This site on a Butyricicoccus dephospho-CoA kinase posed a problem of mixed chemistry. Exposed hydrophobic side chains lay among acids and bases, so a binder had to cover nonpolar surface while accommodating the charges beside it. All structures here were computed, and binding outcomes were judged from their modelled interfaces rather than measured.

The target sequence: MKILGLTGGSGTGKSAASTAFASLGCAVIDADASYRALCDTCTPMLEEIQSVFFDVLSSDGKLDRKKLGAIVFADPDKLLQLNAITHPYIRQAAREAFAAYEQEGYALCIYDAPVLFEGGMETLCDKTCAVLANRETRIARIMGRDSITREYAALRIDAQPDDAFYRARCNYFIQNDADLDTLYAQVRRIYDDILR

The starting nanobody, numbered sequentially rather than by an antibody scheme: QVQLQESGGGLVQAGGSLRLSCAASGRTASIKAMGWFRQAPGTEREFVAAILISKGKAYYADSVKGRFTISIDKAKNTVYLQMNSLKPEDTAVYYCAAFFGTSDGEFDSYWGQGTQVTVSS

Co-folded model of the target and the binder:
């Protein structure tokens, strides 16, 4: 089974690309959902986190992500400690999901991760794909989605990695500035190329 | 806990000026932008101004363009908001914000405690 890392910034329409891959019969892993599931159910990970970040579980025994986020937000050393604990579990969960989908007969699995490179998760993937869109399209999409001003939407985009960051790191690119048919055609081409 | 320290608020007459400052402390290497939001009683918090640290590009709400100027001292990780030609409508609590630029947005911003600005007519 081949593994394609799918990433992209705010307002590029990465979710539409993920849906298009799923429509071709790809398995899809939502990396954010996978991490949330670990925070709720992975007892060894939660025990390690609690040994360092005392009192970060909620009353139901799940990780309180907001409380933990507040602790590590202002302290890069604590964020590094947290990542050192969680990254092995995140990687292992991804490898287990890949193995399960391979046994089910999937030819291609999409690892859908907004922070693919920032988390070092590109090393799990055979190839990587960035969903891109022009800055004006992204601004308009974010303004409509989040009901914020143009200047604040522009700030959010300009604070994220630019197209050059993805073009230096990814194997494939989807330009999502046109209609849905154009998106699906690009997805089909990448699908056919990675599986050849 | 407190990584953003605001100062410079106060009472001023309409047409007057104030300069706000916000110092970011700790390891600030992951901060991509710093700026200001404000909130008047009974309103939602609104964007005022921000500056990208790497390029020095500034962003302003339409209501403050031409009157407010944002700047940064990168060596001190301190952002300044020079507020000129102040109006009673500028009366609010002003919050410093730090932006980390992650695409998931979970840790996209962090807020200071706020400083009161009051503009009398």
């Amino acid at each position: 089974m081949k593994i394609l890392g799918l990433t992209g910034g705010s307002g590029t329409g990465k979710s539409a690309a993920s849906t298009a891959f799923a429509s071709l019969g790809c398995a899809v892993i939502d990396a954010d959902a996978s991490y949330r599931a670990l925070c709720d159910t992975c007892t060894p990970m939660l025990e390690e986190i609690q040994s360092v970040f005392f009192d970060v579980l909620s009353s139901d025994g799940k990780l309180d992500r907001k409380k933990l986020g507040a602790i590590v937000f202002a302290d890069p050393d604590k964020l590094l400690q947290l990542n050192a604990i969680t990254h092995p579990y995140i990687r292992q969960a991804a490898r287990e999901a890949f193995a399960a989908y391979e046994q089910e007969g999937y030819a291609l699995c999409i690892y859908d991760a907004p922070v693919l490179f920032e988390g070092g998760m590109e090393t799990l993937c055979d190839k990587t794909c960035a969903v891109l869109a022009n800055r004006e399209t992204r601004i308009a999409r974010i303004m409509g989605r989040d009901s914020i001003t143009r200047e604040y939407a522009a700030l959010r985009i300009d604070a994220q990695p630019d197209d050059a960051f993805y073009r230096a790191r990814c194997n494939y690119f989807i330009q999502n500035d046109a209609d849905l048919d154009t998106l699906y055609a690009q997805v089909r081409r990448i699908y056919d190329d990675i599986l050849r | 806990q407190v990584q953003l320290q605001e100062s410079g608020g106060g009472l001023v007459q309409a047409g007057g000026s104030l300069r706000l400052s916000c110092a970011a402390s700790g390891r600030t290497a992951s901060i991509k932008a710093m700026g200001w939001f404000r909130q008047a009683p009974g309103t939602e918090r609104e964007f005022v101004a921000a500056i990208l640290i790497s390029k020095g590009k500034a962003y302003y709400a339409d209501s403050v363009k031409g009157r407010f100027t944002i700047s940064i001292d990168k060596a001190k990780n301190t952002v300044y908001l020079q507020m000129n030609s102040l109006k009673p409508e500028d009366t609010a609590v002003y919050y410093c914000a730090a932006f980390f630029g992650t695409s998931d947005g979970e840790f996209d911003s962090y807020w200071g405690q706020g400083t009161q600005v009051t503009v009398s007519s």

Initially, the binder's framework and CDR2 lay against the target helix carrying Tyr152, Leu155 and Asp158, while CDR1 and CDR3 reached the patch around target Phe73 and Pro76. Each trial mutated the best design so far, called the template.

## Trial 1: D104Y and S109G

Both mutations fell in CDR3, where Asp104 sat near the like-charged target Asp32 and Ser109 grazed target Phe73. Predicted binding was essentially unchanged, and the template stayed. Tyr104 rested against target Val115 and Gln160, but in this pairing, removing the apparent repulsion brought no net gain.

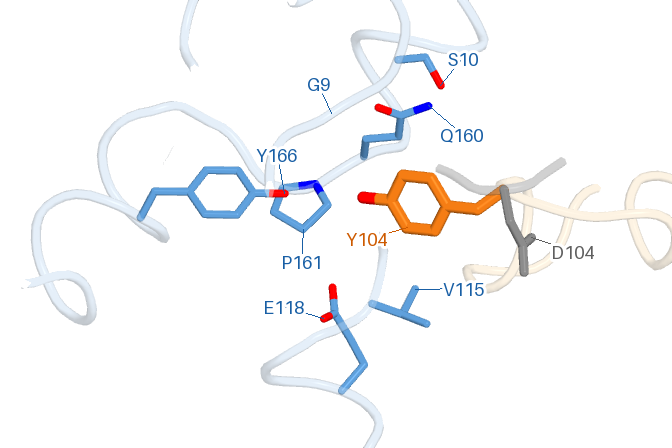
D104Y near target Val115 and Gln160, with the old side chain gray, the new one orange and target residues blue. Dashes in these pictures mark polar contacts in a single prediction; the text goes by what most predictions agree on, which may be fewer bonds.

## Trial 2: D104K and G105N

The acid facing target Asp32 became lysine, and Gly105, which had no lasting contact, became asparagine. This design was predicted to bind better and became the template. Lys104 formed a salt bridge with target Asp32 and touched target Val115, while Asn105 hydrogen-bonded to target Arg156. Either polar pairing could have contributed.

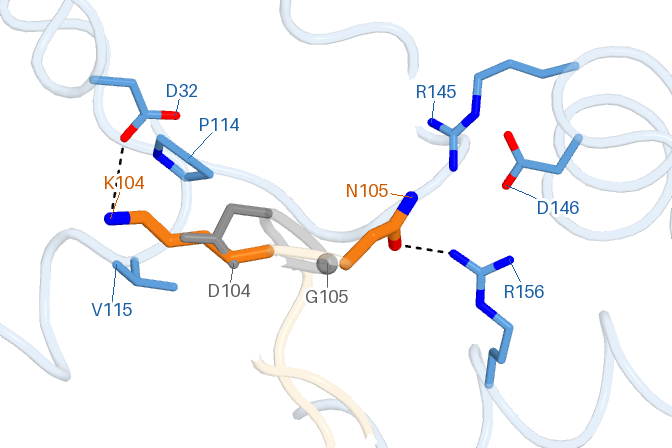
D104K and G105N with target Asp32, Val115 and Arg156.

## Trial 3: A50V and Y110W

Two side chains grew: CDR2 Ala50, against target Leu155, and CDR3 Tyr110, against target Phe73. The predicted effect was strongly negative, and both mutations were dropped. The binder could not be placed reliably. Crowding was conceivable, but there were no dependable contacts to implicate either change.

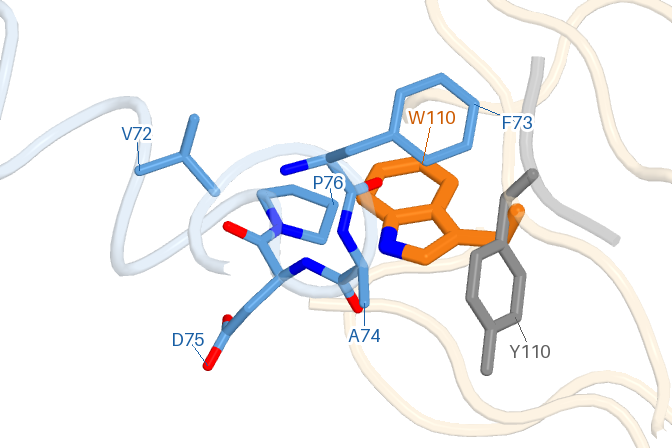
Y110W laid onto the earlier design's pose, near target Phe73 and Ala74.

## Trial 4: F100Y

A hydroxyl was added to CDR3 Phe100, which only brushed target Phe73. The variant was predicted to bind worse and was set aside. Tyr100 held no persistent contact, suggesting that this pose offered its hydroxyl no partner.

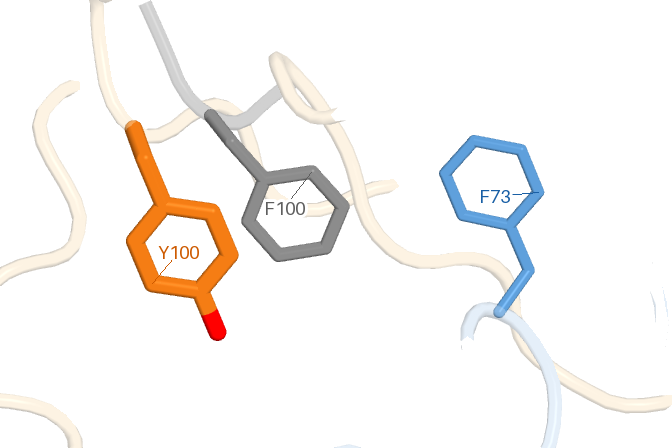
F100Y beside target Phe73.

## Trial 5: G101L and S103Q

In CDR3, Gly101 skimmed target Ala159 through Pro161, and Ser103 lightly touched target loops around Ser10 and Val115. Enlarging both left predicted binding about level, so neither was kept. The pose shifted and Leu101 met target Gln160, but Asn105 lost its hydrogen bond to target Arg156 and Lys104 left target Val115. Gains and losses may have cancelled.

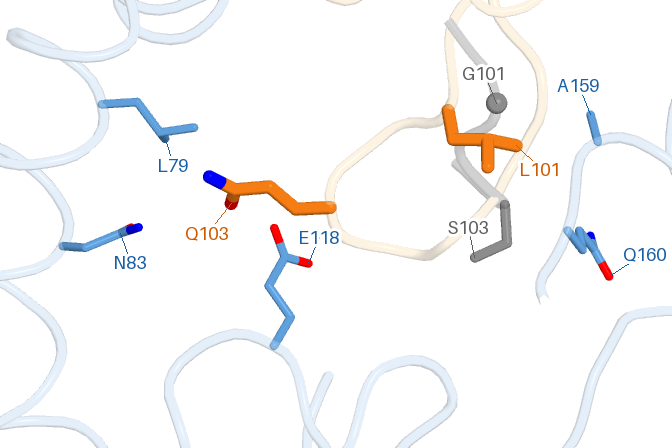
G101L and S103Q near target Leu79, Asn83 and Gln160, with the old binder laid onto the new pose.

## Trial 6: G101K

The same glycine, loosely adjoining target Gln160, became lysine. This was predicted to diminish binding, and the template stood. Lys101 formed a salt bridge with target Glu118, but the binder moved, bringing Lys104 near the positive target Arg36 and breaking the bond from Asn105 to target Arg156. The rearrangement probably cost more than the ion pair returned.

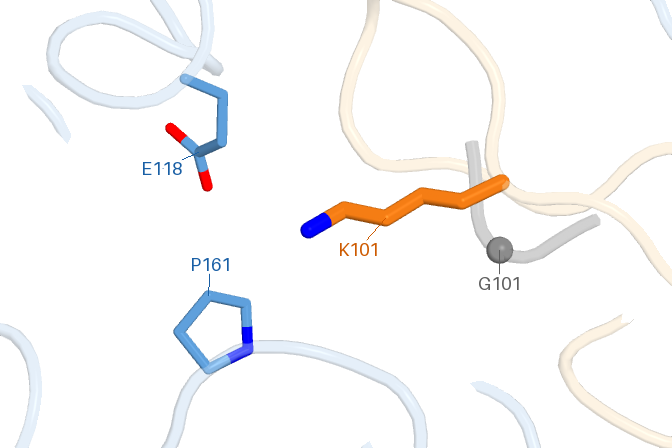
G101K with target Glu118 and Pro161, the old binder overlaid on the new pose.

## Trial 7: K57T and Y110L

CDR2 Lys57 paired with target Asp158 while lying near target Arg135, and Tyr110 leaned on target Phe73. The predicted effect was neutral, and neither mutation was retained. Thr57 lost attraction and repulsion together, while Leu110 still met target Phe73, apparently supplying enough nonpolar surface.

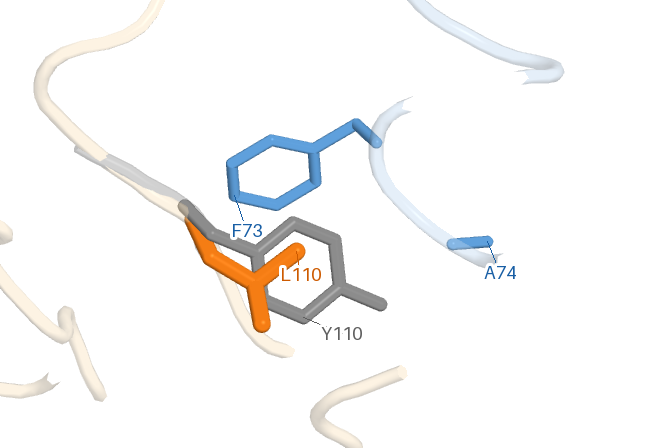
Y110L beside target Phe73 and Ala74.

## Trial 8: K57N

Here Lys57, near target Asp158 and Arg135, was changed alone. Predicted binding hardly moved, leaving the template in place. Asn57 found no regular partner, which suggested that the lysine's salt bridge had been largely offset by the neighbouring positive charge.

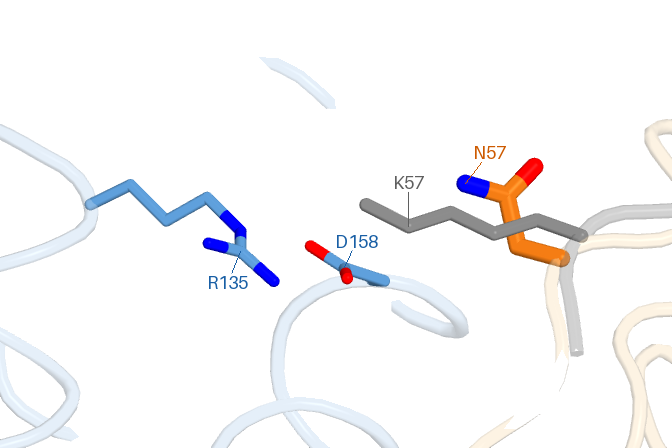
K57N with target Arg135 and Asp158.

## Trial 9: E106N and Y110K

In the template's CDR3, Glu106 had no stable contact and Tyr110 covered target Phe73. The double mutant was predicted to bind worse and was discarded. Asn106 remained unengaged, Lys110 merely grazed target Phe73 and Ala74, and Asn105 lost its hydrogen bond. Poorer hydrophobic cover was a plausible cause, although both mutations also altered the loop's charge.

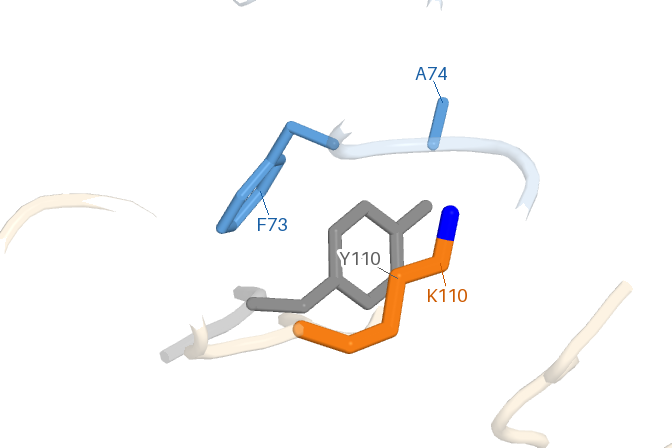
Y110K near target Phe73 and Ala74.

## Trial 10: S30R, A33F, T102N and S109A

Ser30 in CDR1 and Ser109 in CDR3 lacked regular contacts, Ala33 just reached target Leu155, and Thr102 brushed target Val115, Glu118 and Gln160. Together the mutations were predicted to boost binding, and all entered the template.

In a shifted pose, Arg30 lay against target Pro76 and Phe33 nestled among target Tyr152, Leu155 and Ala159. Framework Lys65 gained a salt bridge to target Glu151, while Asn102 and Ala109 made little or no contact. An aromatic ring covering the helix's hydrophobic face was an attractive explanation, though its share was not isolated.

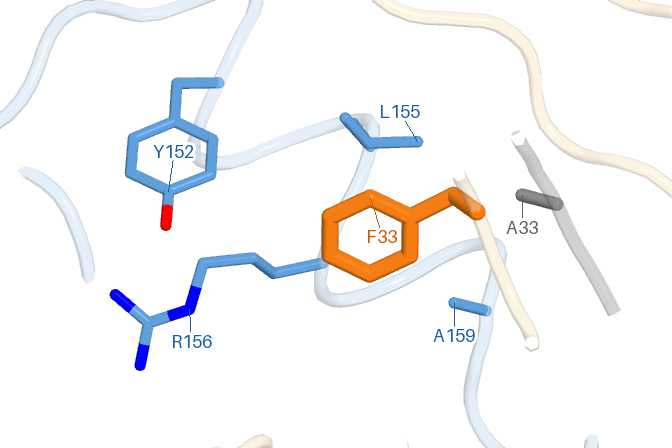
A33F with target Tyr152, Leu155, Arg156 and Ala159.

## Trial 11: R27K, L52H, F100L and N105A

These spanned all three CDRs. Arg27 paired with target Asp75 and Asp77, Leu52 touched target Asp158 and Ala159, and Phe100 now covered target Phe73 and Ala74. Asn105 hydrogen-bonded to target Gly8, Gln160 and Tyr166. The variant was predicted to bind far worse and was rejected.

The pose moved, with Lys27 and Leu100 preserving similar contacts while His52 and Ala105 disengaged. Those last two were the likelier culprits, one giving up nonpolar packing and the other a hydrogen-bond network.

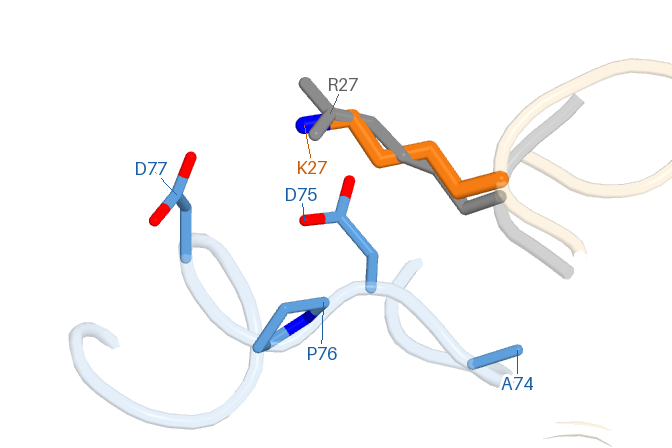
R27K with target Asp75, Pro76 and Asp77.

## Trial 12: N102G, K104Y, N105G and Y110S

Within CDR3, Asn102 grazed target Val115, Lys104 paired with target Asp32, Asn105 held its hydrogen bonds, and Tyr110 rested on target Ala74. The predicted effect was negative, so the template was unchanged. Tyr104 reached target Tyr35 but lacked the salt bridge, the glycines made only glancing contacts, and Ser110 came away. Lost polar interactions and a floppier loop may both have mattered.

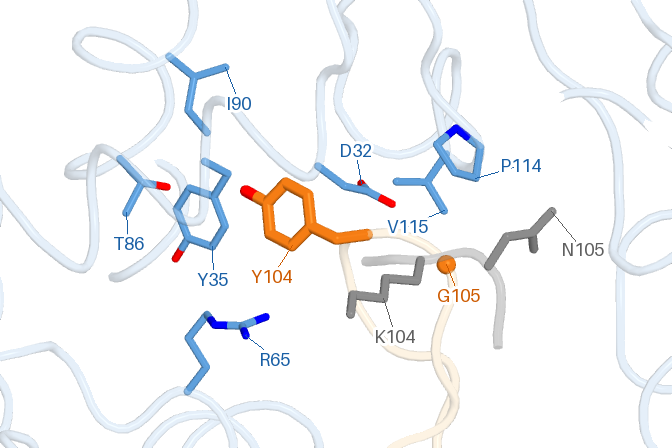
N105G and K104Y near target Asp32, Tyr35, Pro114 and Val115.

## Trial 13: Y59L

CDR2 Tyr59 lay across target Ala154, Leu155 and Asp158, hydrogen-bonding to the last. Leucine was predicted to diminish binding sharply and was not adopted. No trustworthy pose emerged. The position probably needed tyrosine's combination of a flat ring and a hydroxyl, though this trial could not separate their roles.

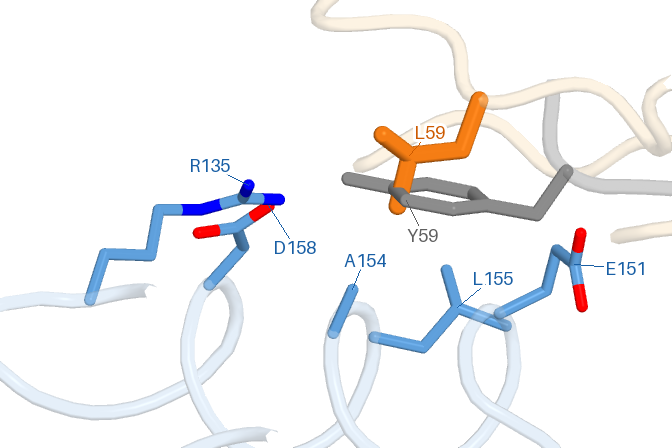
Y59L with target Ala154, Leu155 and Asp158.

## Trial 14: F100Y

Phe100, now seated on target Phe73 and Ala74, again received a hydroxyl. The design was predicted to bind better and became the template. Tyr100 contacted target Gly69, Ala70 and Phe73 and hydrogen-bonded to the target's Ala70 backbone. The same mutation had been unfavourable in trial 4, so the pose adopted in trial 10 had presumably brought a partner within reach.

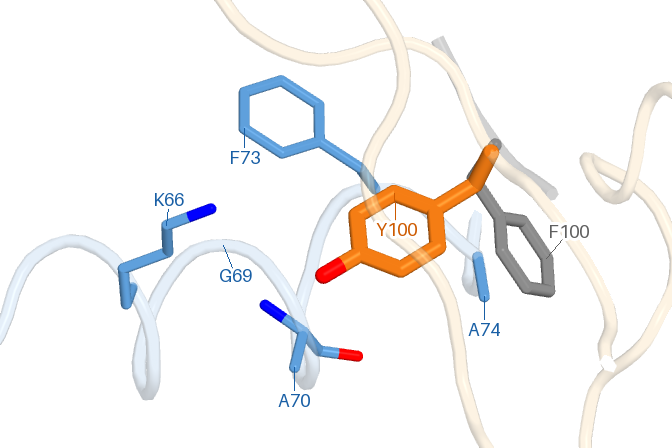
F100Y with target Gly69, Ala70 and Phe73.

## Trial 15: G101L and K104S

Gly101 now skimmed target Phe73, while Lys104 touched target Asp32 but sat near target Arg36. The predicted effect was positive, and both mutations were carried forward. Ser104 hydrogen-bonded to target Asp32, Leu101 made only light contacts, and Ser103 settled against target Phe73, although Glu106 lost its polar contacts. Serine may have satisfied the acid without repelling the arginine, and leucine may have restrained the loop.

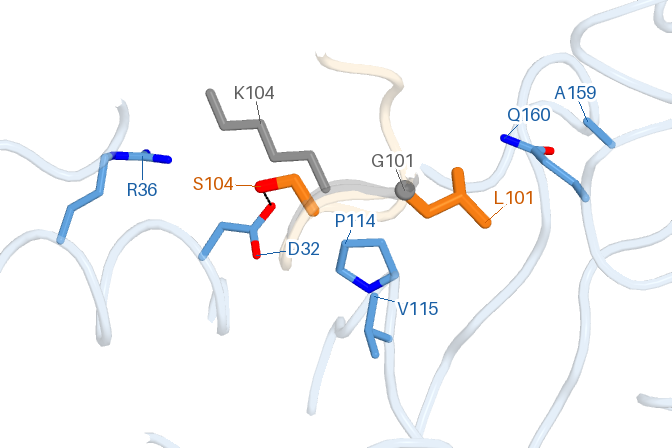
K104S and G101L near target Asp32, Arg36, Ala159 and Gln160.

## Trial 16: R30G and F33A

In CDR1, Arg30 hydrogen-bonded to the backbone of target Phe73 and lay along target Ala74, Pro76 and Leu79. Phe33 covered target Tyr152, Leu155 and Ala159. With both truncated, the design was predicted to bind much worse, and the template was retained. Gly30 only brushed target Phe73, and Ala33 kept just target Leu155. The lost packing likely explained the drop, without showing which residue mattered more.

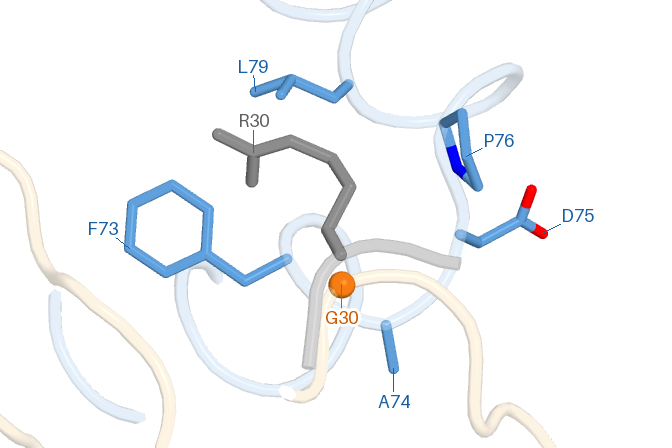
R30G with target Phe73, Pro76 and Leu79.

## The resulting design

The best design came from trial 15 and was predicted to bind far better than the start. It carried S30R, A33F, F100Y, G101L, T102N, D104S, G105N and S109A.

Its sequence: QVQLQESGGGLVQAGGSLRLSCAASGRTARIKFMGWFRQAPGTEREFVAAILISKGKAYYADSVKGRFTISIDKAKNTVYLQMNSLKPEDTAVYYCAAFYLNSSNEFDAYWGQGTQVTVSS

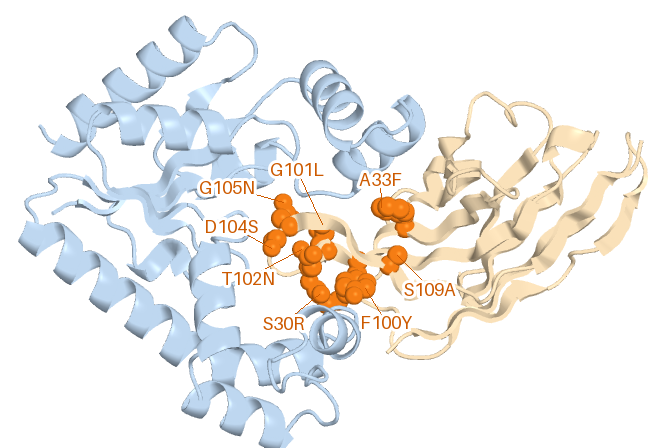
The whole final complex, with the target pale blue, the binder pale orange and side chains that differ from the start as orange spheres.

## What this target wanted

The predictions favored aromatic cover on the target helix around Tyr152 and Leu155, supplied by binder Phe33, Phe37, Phe47 and Tyr59, with Leu52 alongside. Tyr59 had the clearest individual support. At the target's Phe73 patch, they favored a long Arg30, a positive residue at binder position 27 facing target Asp75, and Tyr100 once the pose allowed its hydrogen bond. Elsewhere in CDR3, the preferred combination had neutral hydrogen-bonding residues: Ser104 at target Asp32, and Asn105 beside target Pro114 and Gln160.

Binder position 57 tolerated neutral polar replacements, and position 110 accepted leucine. The predictions argued against leucine at binder position 59, lysine at 101, enlarging 50 and 110 together, or trimming 30 and 33 together, and combinations that removed Asn105 also fared poorly. Because the target's acids had basic neighbours, a salt bridge alone was no assurance of better predicted binding.